# Mutating a minibinder against uracil phosphoribosyltransferase

The target was uracil phosphoribosyltransferase from Thermoprotei, a pyrimidine salvage enzyme. Its binding site spanned helices, strands and loops, mixing hydrophobic side chains with lysines and arginines.

Target sequence: MPLFVLSKPITLHFLTQLRSKNTDQITFRKTLVRLGRIIGYEILNMLDYNIIEVETPLGVKAKGVYIYDLENIVIISILRAATPLVEGLLKALPTARLGVIAASRKETQVNLGYPKEMEVEIFYNKIPEINIKDNVIIADPMIATASTMLKALNIIKDKKPKRIFIVSIIISEYGLKRILESYPDVNIITVSIDPELDNRGYILPGLGDAGDRAFG

Starting 72-residue minibinder: MTEIEYLKKLHEKYKDSDDDDNIKFILQGFIESDGNDVYVFAFFDKEDKALFVIIDNGKLFKLDGDKPIQIQ

Predicted structure:
């Protein structure tokens, strides 16, 4: 199963900062950037590479690695909350091309219950050309019901990329199950899997609304 | 210089910076090979609320909540 939970002290330290109600807006954004950079490096370790030789200034050859897949990366940002997370990913993956998806729940569903399914409308999607060589990263710091992510995956699957990575900070057990049932071959990278959704679709214990915490 | 040209120049100036002294905005820009340039900016007002602006192939959008509304 291609599920990667980054539970090292550094990622849990930053997750703790994101969870705390006392963390201010600027620190919240900067912490998302830091996590994005860490996750970007973890993704680099999952990409295809060659063994190569390089010559040092001393005129001696050393074995090395070249991650050739780094030339073929597309990052899809789920606005608004993914924006600082994607900034961090770009620091680790500076040649990546970017796409943007803006989505919201449909206005006619304001009083419908959570957490099972939420009808989501994609109001804007601008995605670069994707082909069989590309590794696609879809970033959303919070995956609650996964309704937005499932719509994004449907768009990206049709373009037949080499691999799809989903990057989150927190994914609910419910959202994780929905994604794996529909897209068992995608790679999921997260820091935490949280057990519950409340009646509004918020992840518990979660961190609140990541968009509001980062951007007011 | 147009607002779009100005924002693109800001993106080029800051895109590779590890310096976060620009806490007033977050710049994410990308260039689409088929002549489609898309840039995403966040500008913060004096109450620290973000206005998201998208530049899409010469068109300017703002986000009203999560909805992009074309404004140019």
């Amino acid at each position: 199963m291609p599920l990667f939970v980054l539970s090292k002290p550094i990622t849990l330290h930053f997750l703790t900062q994101l969870r705390s109600k006392n963390t201010d807006q600027i620190t919240f954004r900067k912490t998302l950037v830091r996590l994005g950079r860490i996750i970007g490096y973890e993704i680099l370790n999952m990409l295809d590479y060659n063994i190569i030789e390089v010559e040092t200034p001393l005129g001696v050859k050393a074995k090395g690695v070249y991650i050739y897949d780094l030339e073929n990366i597309v990052i899809i940002s789920i606005l608004r909350a993914a924006t600082p997370l994607v900034e961090g990913l770009l620091k680790a993956l500076p040649t990546a091309r970017l796409g943007v998806i803006a989505a919201s729940r449909k206005e006619t569903q304001v009083n419908l219950g959570y957490p099972k399914e939420m009808e989501v409308e994609i109001f804007y999607n601008k995605i670069p050309e994707i082909n069989i060589k590309d590794n696609v990263i879809i970033a959303d710091p919070m995956i609650a019901t996964a309704s937005t992510m499932l719509k994004a995956l449907n768009i990206i699957k049709d373009k037949k990329p080499k691999r799809i990575f989903i990057v989150s900070i927190i994914i609910s057990e419910y959202g994780l199950k929905r994604i794996l049932e529909s897209y068992p071959d995608v790679n999921i990278i997260t820091v935490s899997i949280d057990p519950e959704l409340d009646n509004r679709g918020y992840i518990l214990p979660g961190l609140g609304d990541a968009g509001d915490r980062a951007f007011g | 210089m147009t607002e779009i040209e100005y924002l693109k120049k800001l993106h080029e100036k800051y895109k590779d910076s590890d310096d976060d002294d620009n806490i007033k905005f977050i710049l994410q820009g990308f260039i689409e090979s088929d002549g489609n340039d898309v840039y995403v900016f966040a500008f913060f007002d004096k109450e620290d609320k973000a206005l998201f602006v998208i530049i899409d192939n010469g068109k300017l959008f703002k986000l009203d909540g999560d909805k992009p509304i074309q404004i140019q």

All structures and binding outcomes here were computed rather than measured. Each mutant was compared with the parent sequence, the best binder so far, and its mutations were kept only where stated.

## Q28F

Binder Q28, on the first strand, touched target T83 and V86 and hydrogen-bonded to the T83 backbone. The Q28F variant was predicted to bind about equally. The ring lost that bond but added target S77, L98 and V100, suggesting an even trade of polar bonding for packing.

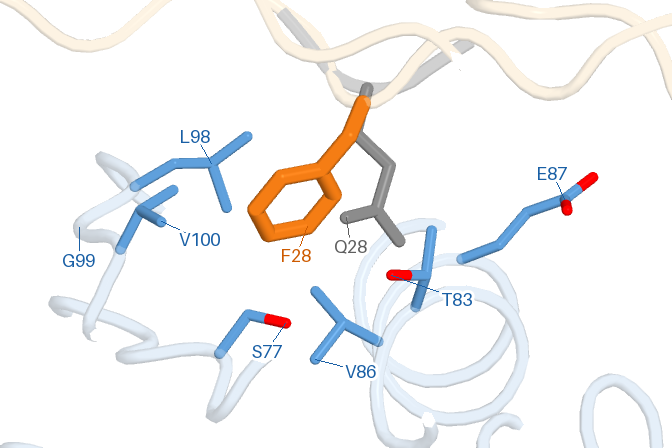
Q28F (old side chain gray, new orange) with target T83, V86, L98 and V100 (blue). The close-ups each come from a single predicted structure, whose polar contacts are dashed; the text follows the consensus of the predictions, so the two can differ.

## F44L, D56L and D66L

Binder F44 lay against target R29 and F215, D56 bonded to target Y124 and K126, and D66 touched target S104. When evaluated, this mutant was predicted to bind more weakly than the parent sequence. It could not be placed reliably, so no single mutation could be blamed.

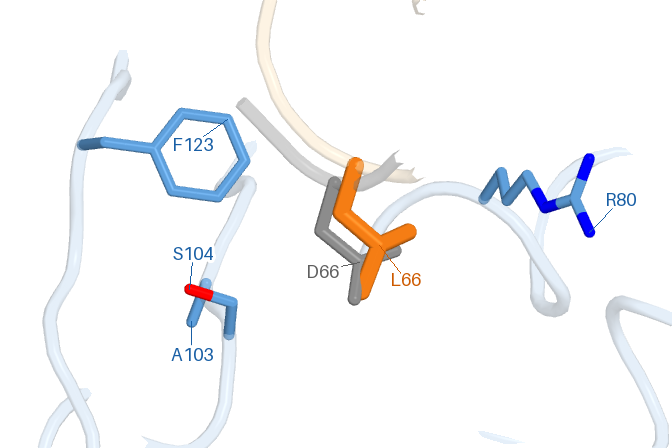
D66L with target R80, S104 and F123.

## I26Y, Q28N and V38W

Binder I26 touched target R29, T83 and F215, Q28 bonded to target T83, and V38 met target K126. The variant bound about as well in the model. Y26 added target P84 and W38 added target L98, G99 and V100, perhaps offsetting the hydrogen bond lost by the shorter N28.

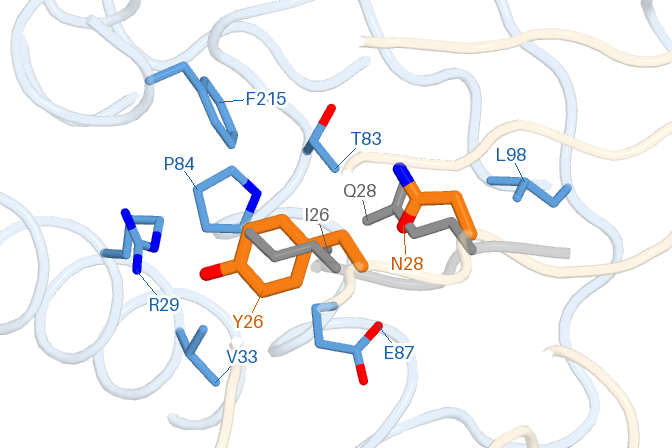
Q28N and I26Y with target R29, T83, P84 and F215.

## P68D

Binder P68, on the fifth strand, rested against target A102, F123 and Y124. Predicted binding of the P68D variant was about equal. Aspartate made no lasting contact, so the proline's packing appeared dispensable.

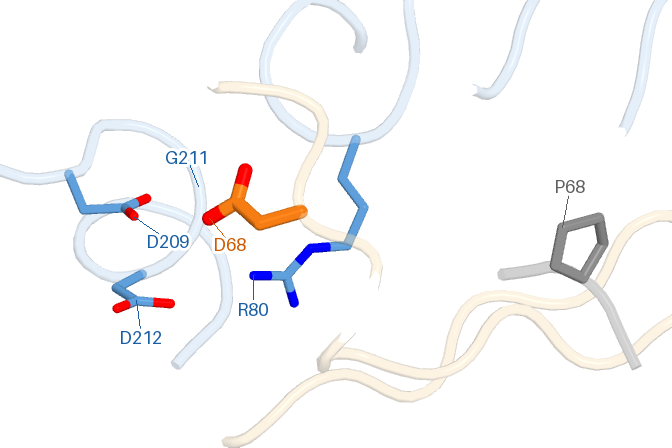
P68D, with the old binder overlaid on the new pose, beside target R80, D209 and D212.

## D18G

Binder loop residue D18 formed salt bridges with target R37 and K91. This mutant was computed to bind about as strongly as the parent sequence. Both bridges vanished, along with binder S17's hydrogen bond to target K91. Water competes for charged groups, which may explain why these pairs mattered little.

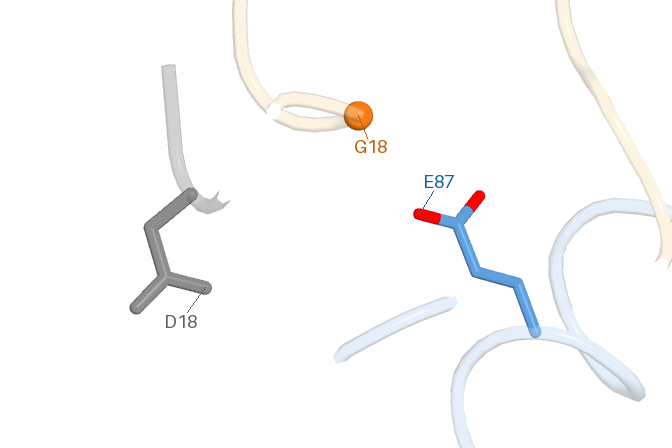
D18G, with the old binder overlaid on the new pose, beside target E87.

## I54R

Binder I54, on the third strand, sat against target L79 and Y124. The I54R variant was predicted to bind worse. No dependable arrangement emerged, but a long, charged side chain probably suited these hydrophobic neighbors poorly.

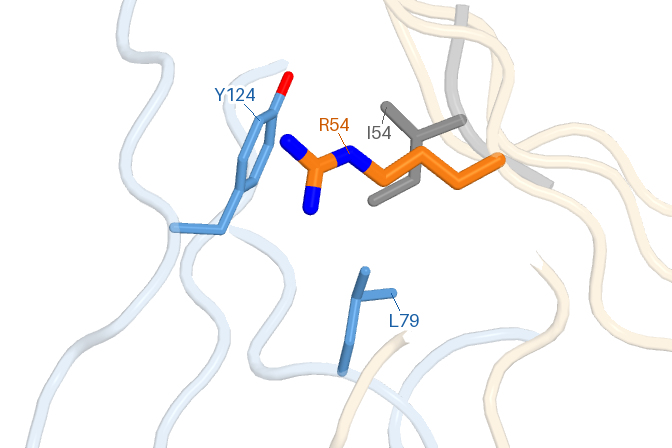
I54R with target L79 and Y124.

## D48I, F52I and L63P

Binder D48 made a backbone hydrogen bond with target Q25, F52 touched target R80, T83 and F215, and L63 met target L79. The variant was expected to bind worse, and its position was uncertain. Proline may have disrupted the fourth strand, although losing the F52 ring was also a plausible cause.

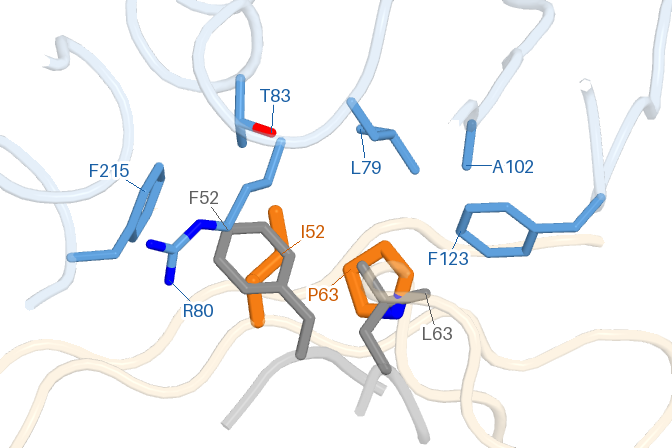
F52I and L63P with target L79, R80, T83 and F215.

## I23A

Binder loop residue I23 touched the target's I26. On evaluation, predicted binding roughly matched that of the parent sequence. Alanine kept no stable contact, suggesting that this hydrophobic pairing contributed little.

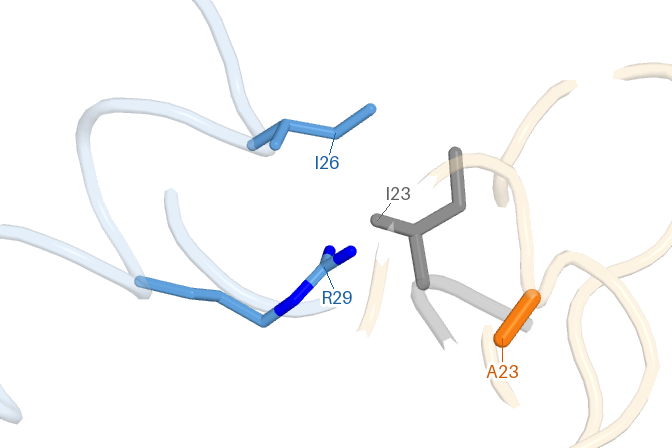
I23A with target I26 and R29.

## A50G, L63F and G65I

Binder A50 shared a backbone hydrogen bond with target F215, L63 met target L79, and G65 grazed target R80. The variant bound worse in the model, leaving no trustworthy contacts to inspect. Adding one glycine and removing another could have reshaped the loops, or phenylalanine could have crowded the interface.

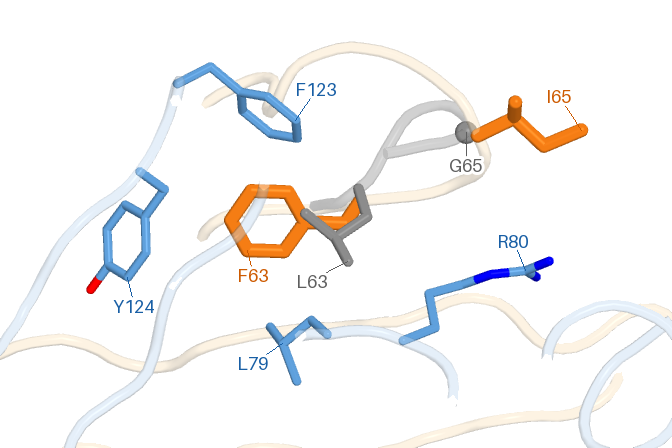
L63F and G65I with target L79, R80, F123 and Y124.

## F44Y

Binder F44 reached from a loop to target R29 and F215. The F44Y variant was predicted to bind worse. Its placement was unresolved, but the only addition was a hydroxyl, which may have lacked room or a bonding partner.

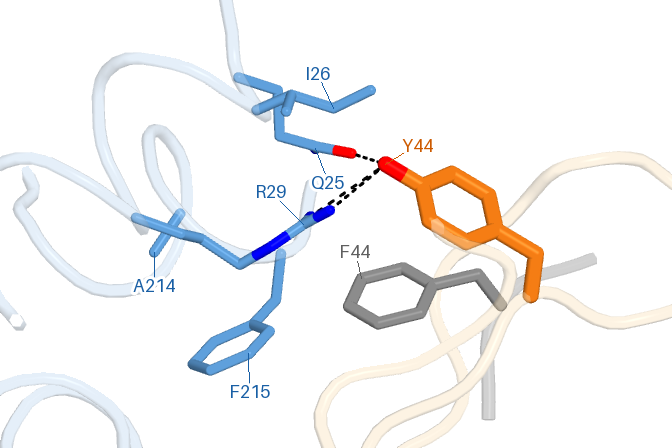
F44Y with target I26, R29 and F215.

## L27S

Binder L27, on the first strand, had no persistent target contact. When evaluated, L27S was predicted to bind far more strongly and became the parent sequence. Serine only brushed target E87, but binder Q28 gained a hydrogen bond to that glutamate, and binder I26 exchanged target F215 for P84 and E87. The benefit was probably indirect, with the smaller side chain letting the strand settle differently against the target helix.

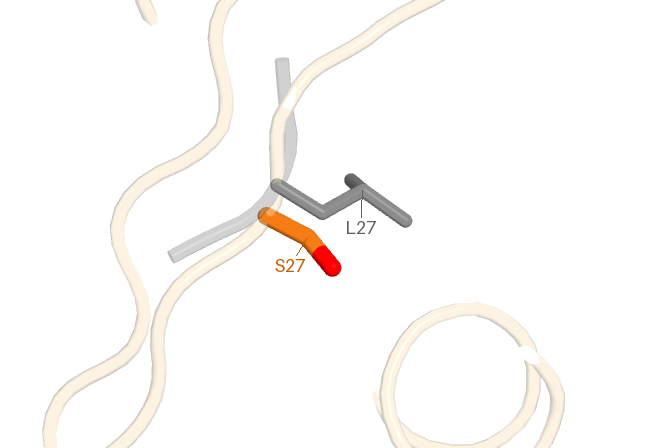
L27S, with no target residue near enough to draw.

## D56A

In the new parent sequence, binder D56 on the third strand hydrogen-bonded to target Y124 and formed a salt bridge with K126. The D56A variant bound far worse in the model. Alanine still touched both residues but made neither bond, suggesting that this carboxylate mattered much more than that of binder D18.

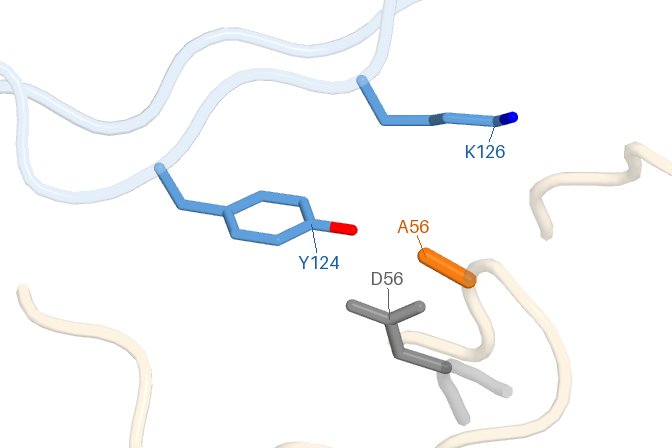
D56A with target Y124 and K126.

## F52M

Binder F52, on the third strand, lay against target R80, T83 and F215. The F52M variant was expected to bind about equally. Methionine retained the same partners, so a flexible hydrophobic chain apparently could replace the ring.

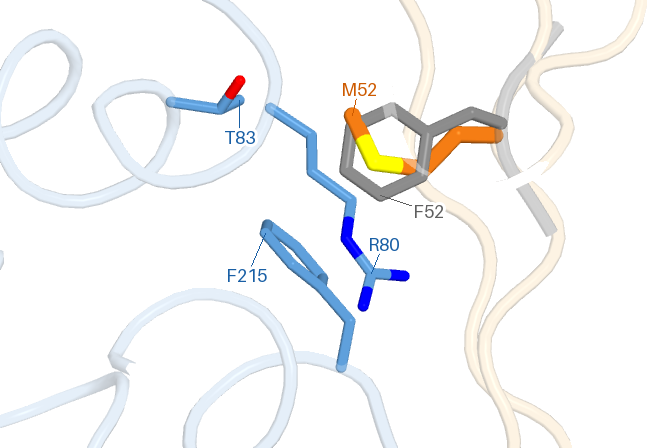
F52M with target R80, T83 and F215.

## F44W

Binder F44 contacted target R29 and F215. This mutant was computed to bind more weakly than the parent sequence. Tryptophan kept R29 but lost F215. Together with F44Y, this suggested a space that fitted phenylalanine and little more.

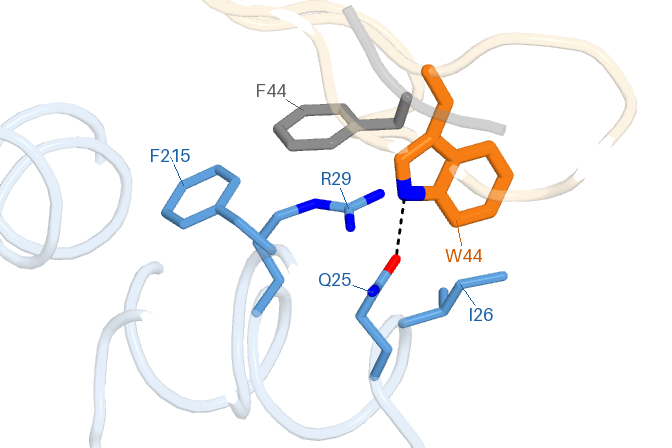
F44W with target I26, R29 and F215.

## N22W

Binder loop residue N22 only skimmed target K30. The N22W variant was predicted to bind worse. Tryptophan made the same marginal contact, leaving the decline unexplained.

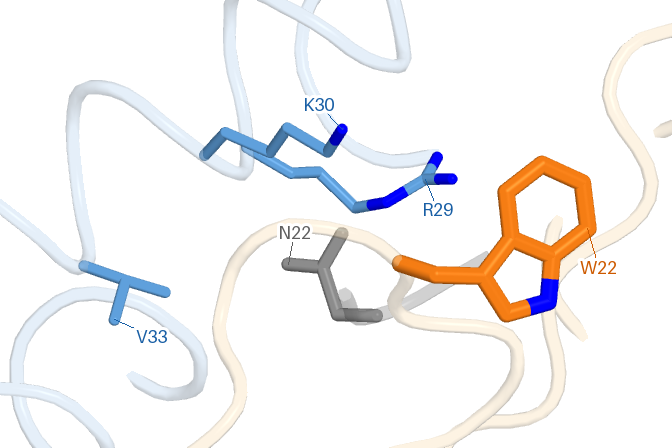
N22W with target R29, K30 and V33.

## F30W

Binder F30, on the first strand, covered target L98, G99, V100 and K126. Modelled binding of the F30W variant was worse. Tryptophan merely grazed L98, and binder S33 lost its backbone hydrogen bond with target I127. The larger ring probably could not sit as closely against the target strand.

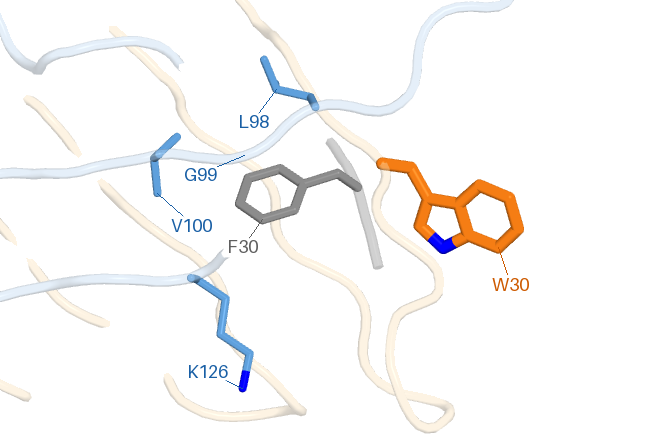
F30W with target L98, G99, V100 and K126.

## V38H

Binder V38, on the second strand, touched target K126. On evaluation, V38H was predicted to bind far more weakly than the parent sequence. Histidine kept that contact, but binder F30 lost target G99 and V100, and binder E32 lost its packing against K126. Since tryptophan had been tolerated here, albeit in a different background, polarity or shape seemed a likelier cause than size alone.

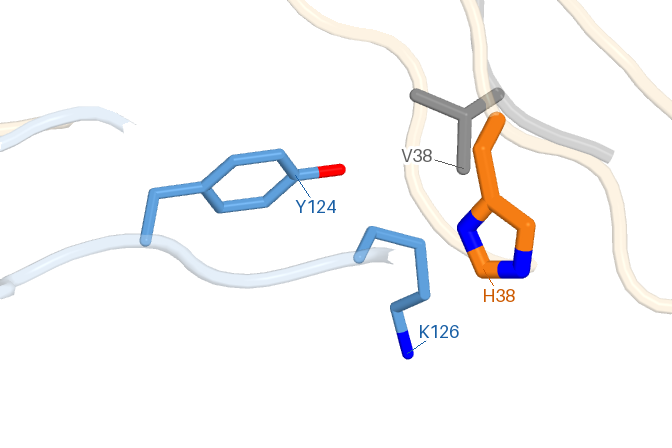
V38H with target Y124 and K126.

## E32D, F52Y and P68L

Binder E32, on the first strand, formed a salt bridge with target K126, F52 touched target R80, T83 and F215, and P68 met target F123. The variant was predicted to bind better, and all three mutations were kept. D32 preserved the bridge, Y52 added target L79 and a hydrogen bond to T83, and L68 shifted to target Y124. The new hydrogen bond plausibly helped, but no mutant isolated it.

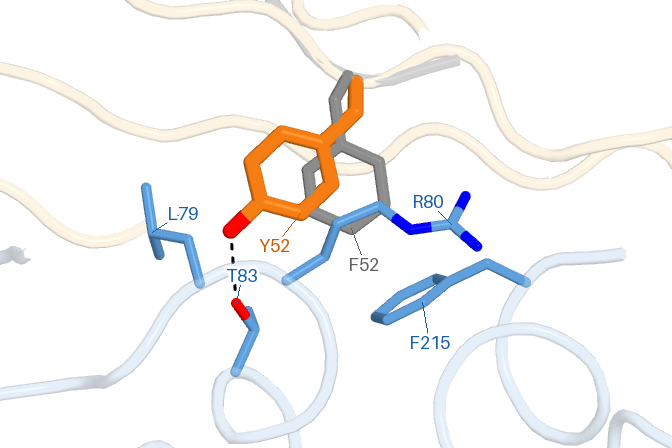
F52Y with target L79, R80, T83 and F215.

## The design with L27S, E32D, F52Y and P68L

The best design carried these four mutations. It was predicted to bind far better than the start, with a confidently modelled interface.

Final sequence: MTEIEYLKKLHEKYKDSDDDDNIKFISQGFIDSDGNDVYVFAFFDKEDKALYVIIDNGKLFKLDGDKLIQIQ

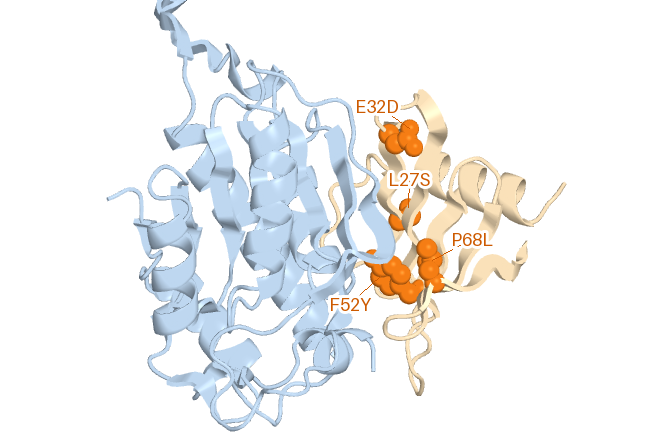
The final complex, with the target pale blue, the binder pale orange and the changed side chains as orange spheres.

## What the target wanted from a binder

The predictions favored closely fitted hydrophobic side chains on the binder: F30 against target L98 to V100, F44 against target R29 and F215, I54 against target Y124, and V38 beside target K126. Binder position 52 accepted phenylalanine or methionine, while tyrosine there added a bond to target T83 in the best combination.

Among polar residues, they favored binder D56 bonded to target Y124 and K126, and a small serine at position 27, which appeared to help its neighbors engage target E87. Binder positions 18, 23, 28 and 68 tolerated change in the starting design.

The changes to avoid, by these predictions, were larger rings at binder positions 30 and 44, tryptophan at 22, histidine at 38, arginine at 54 and loss of the carboxylate at 56.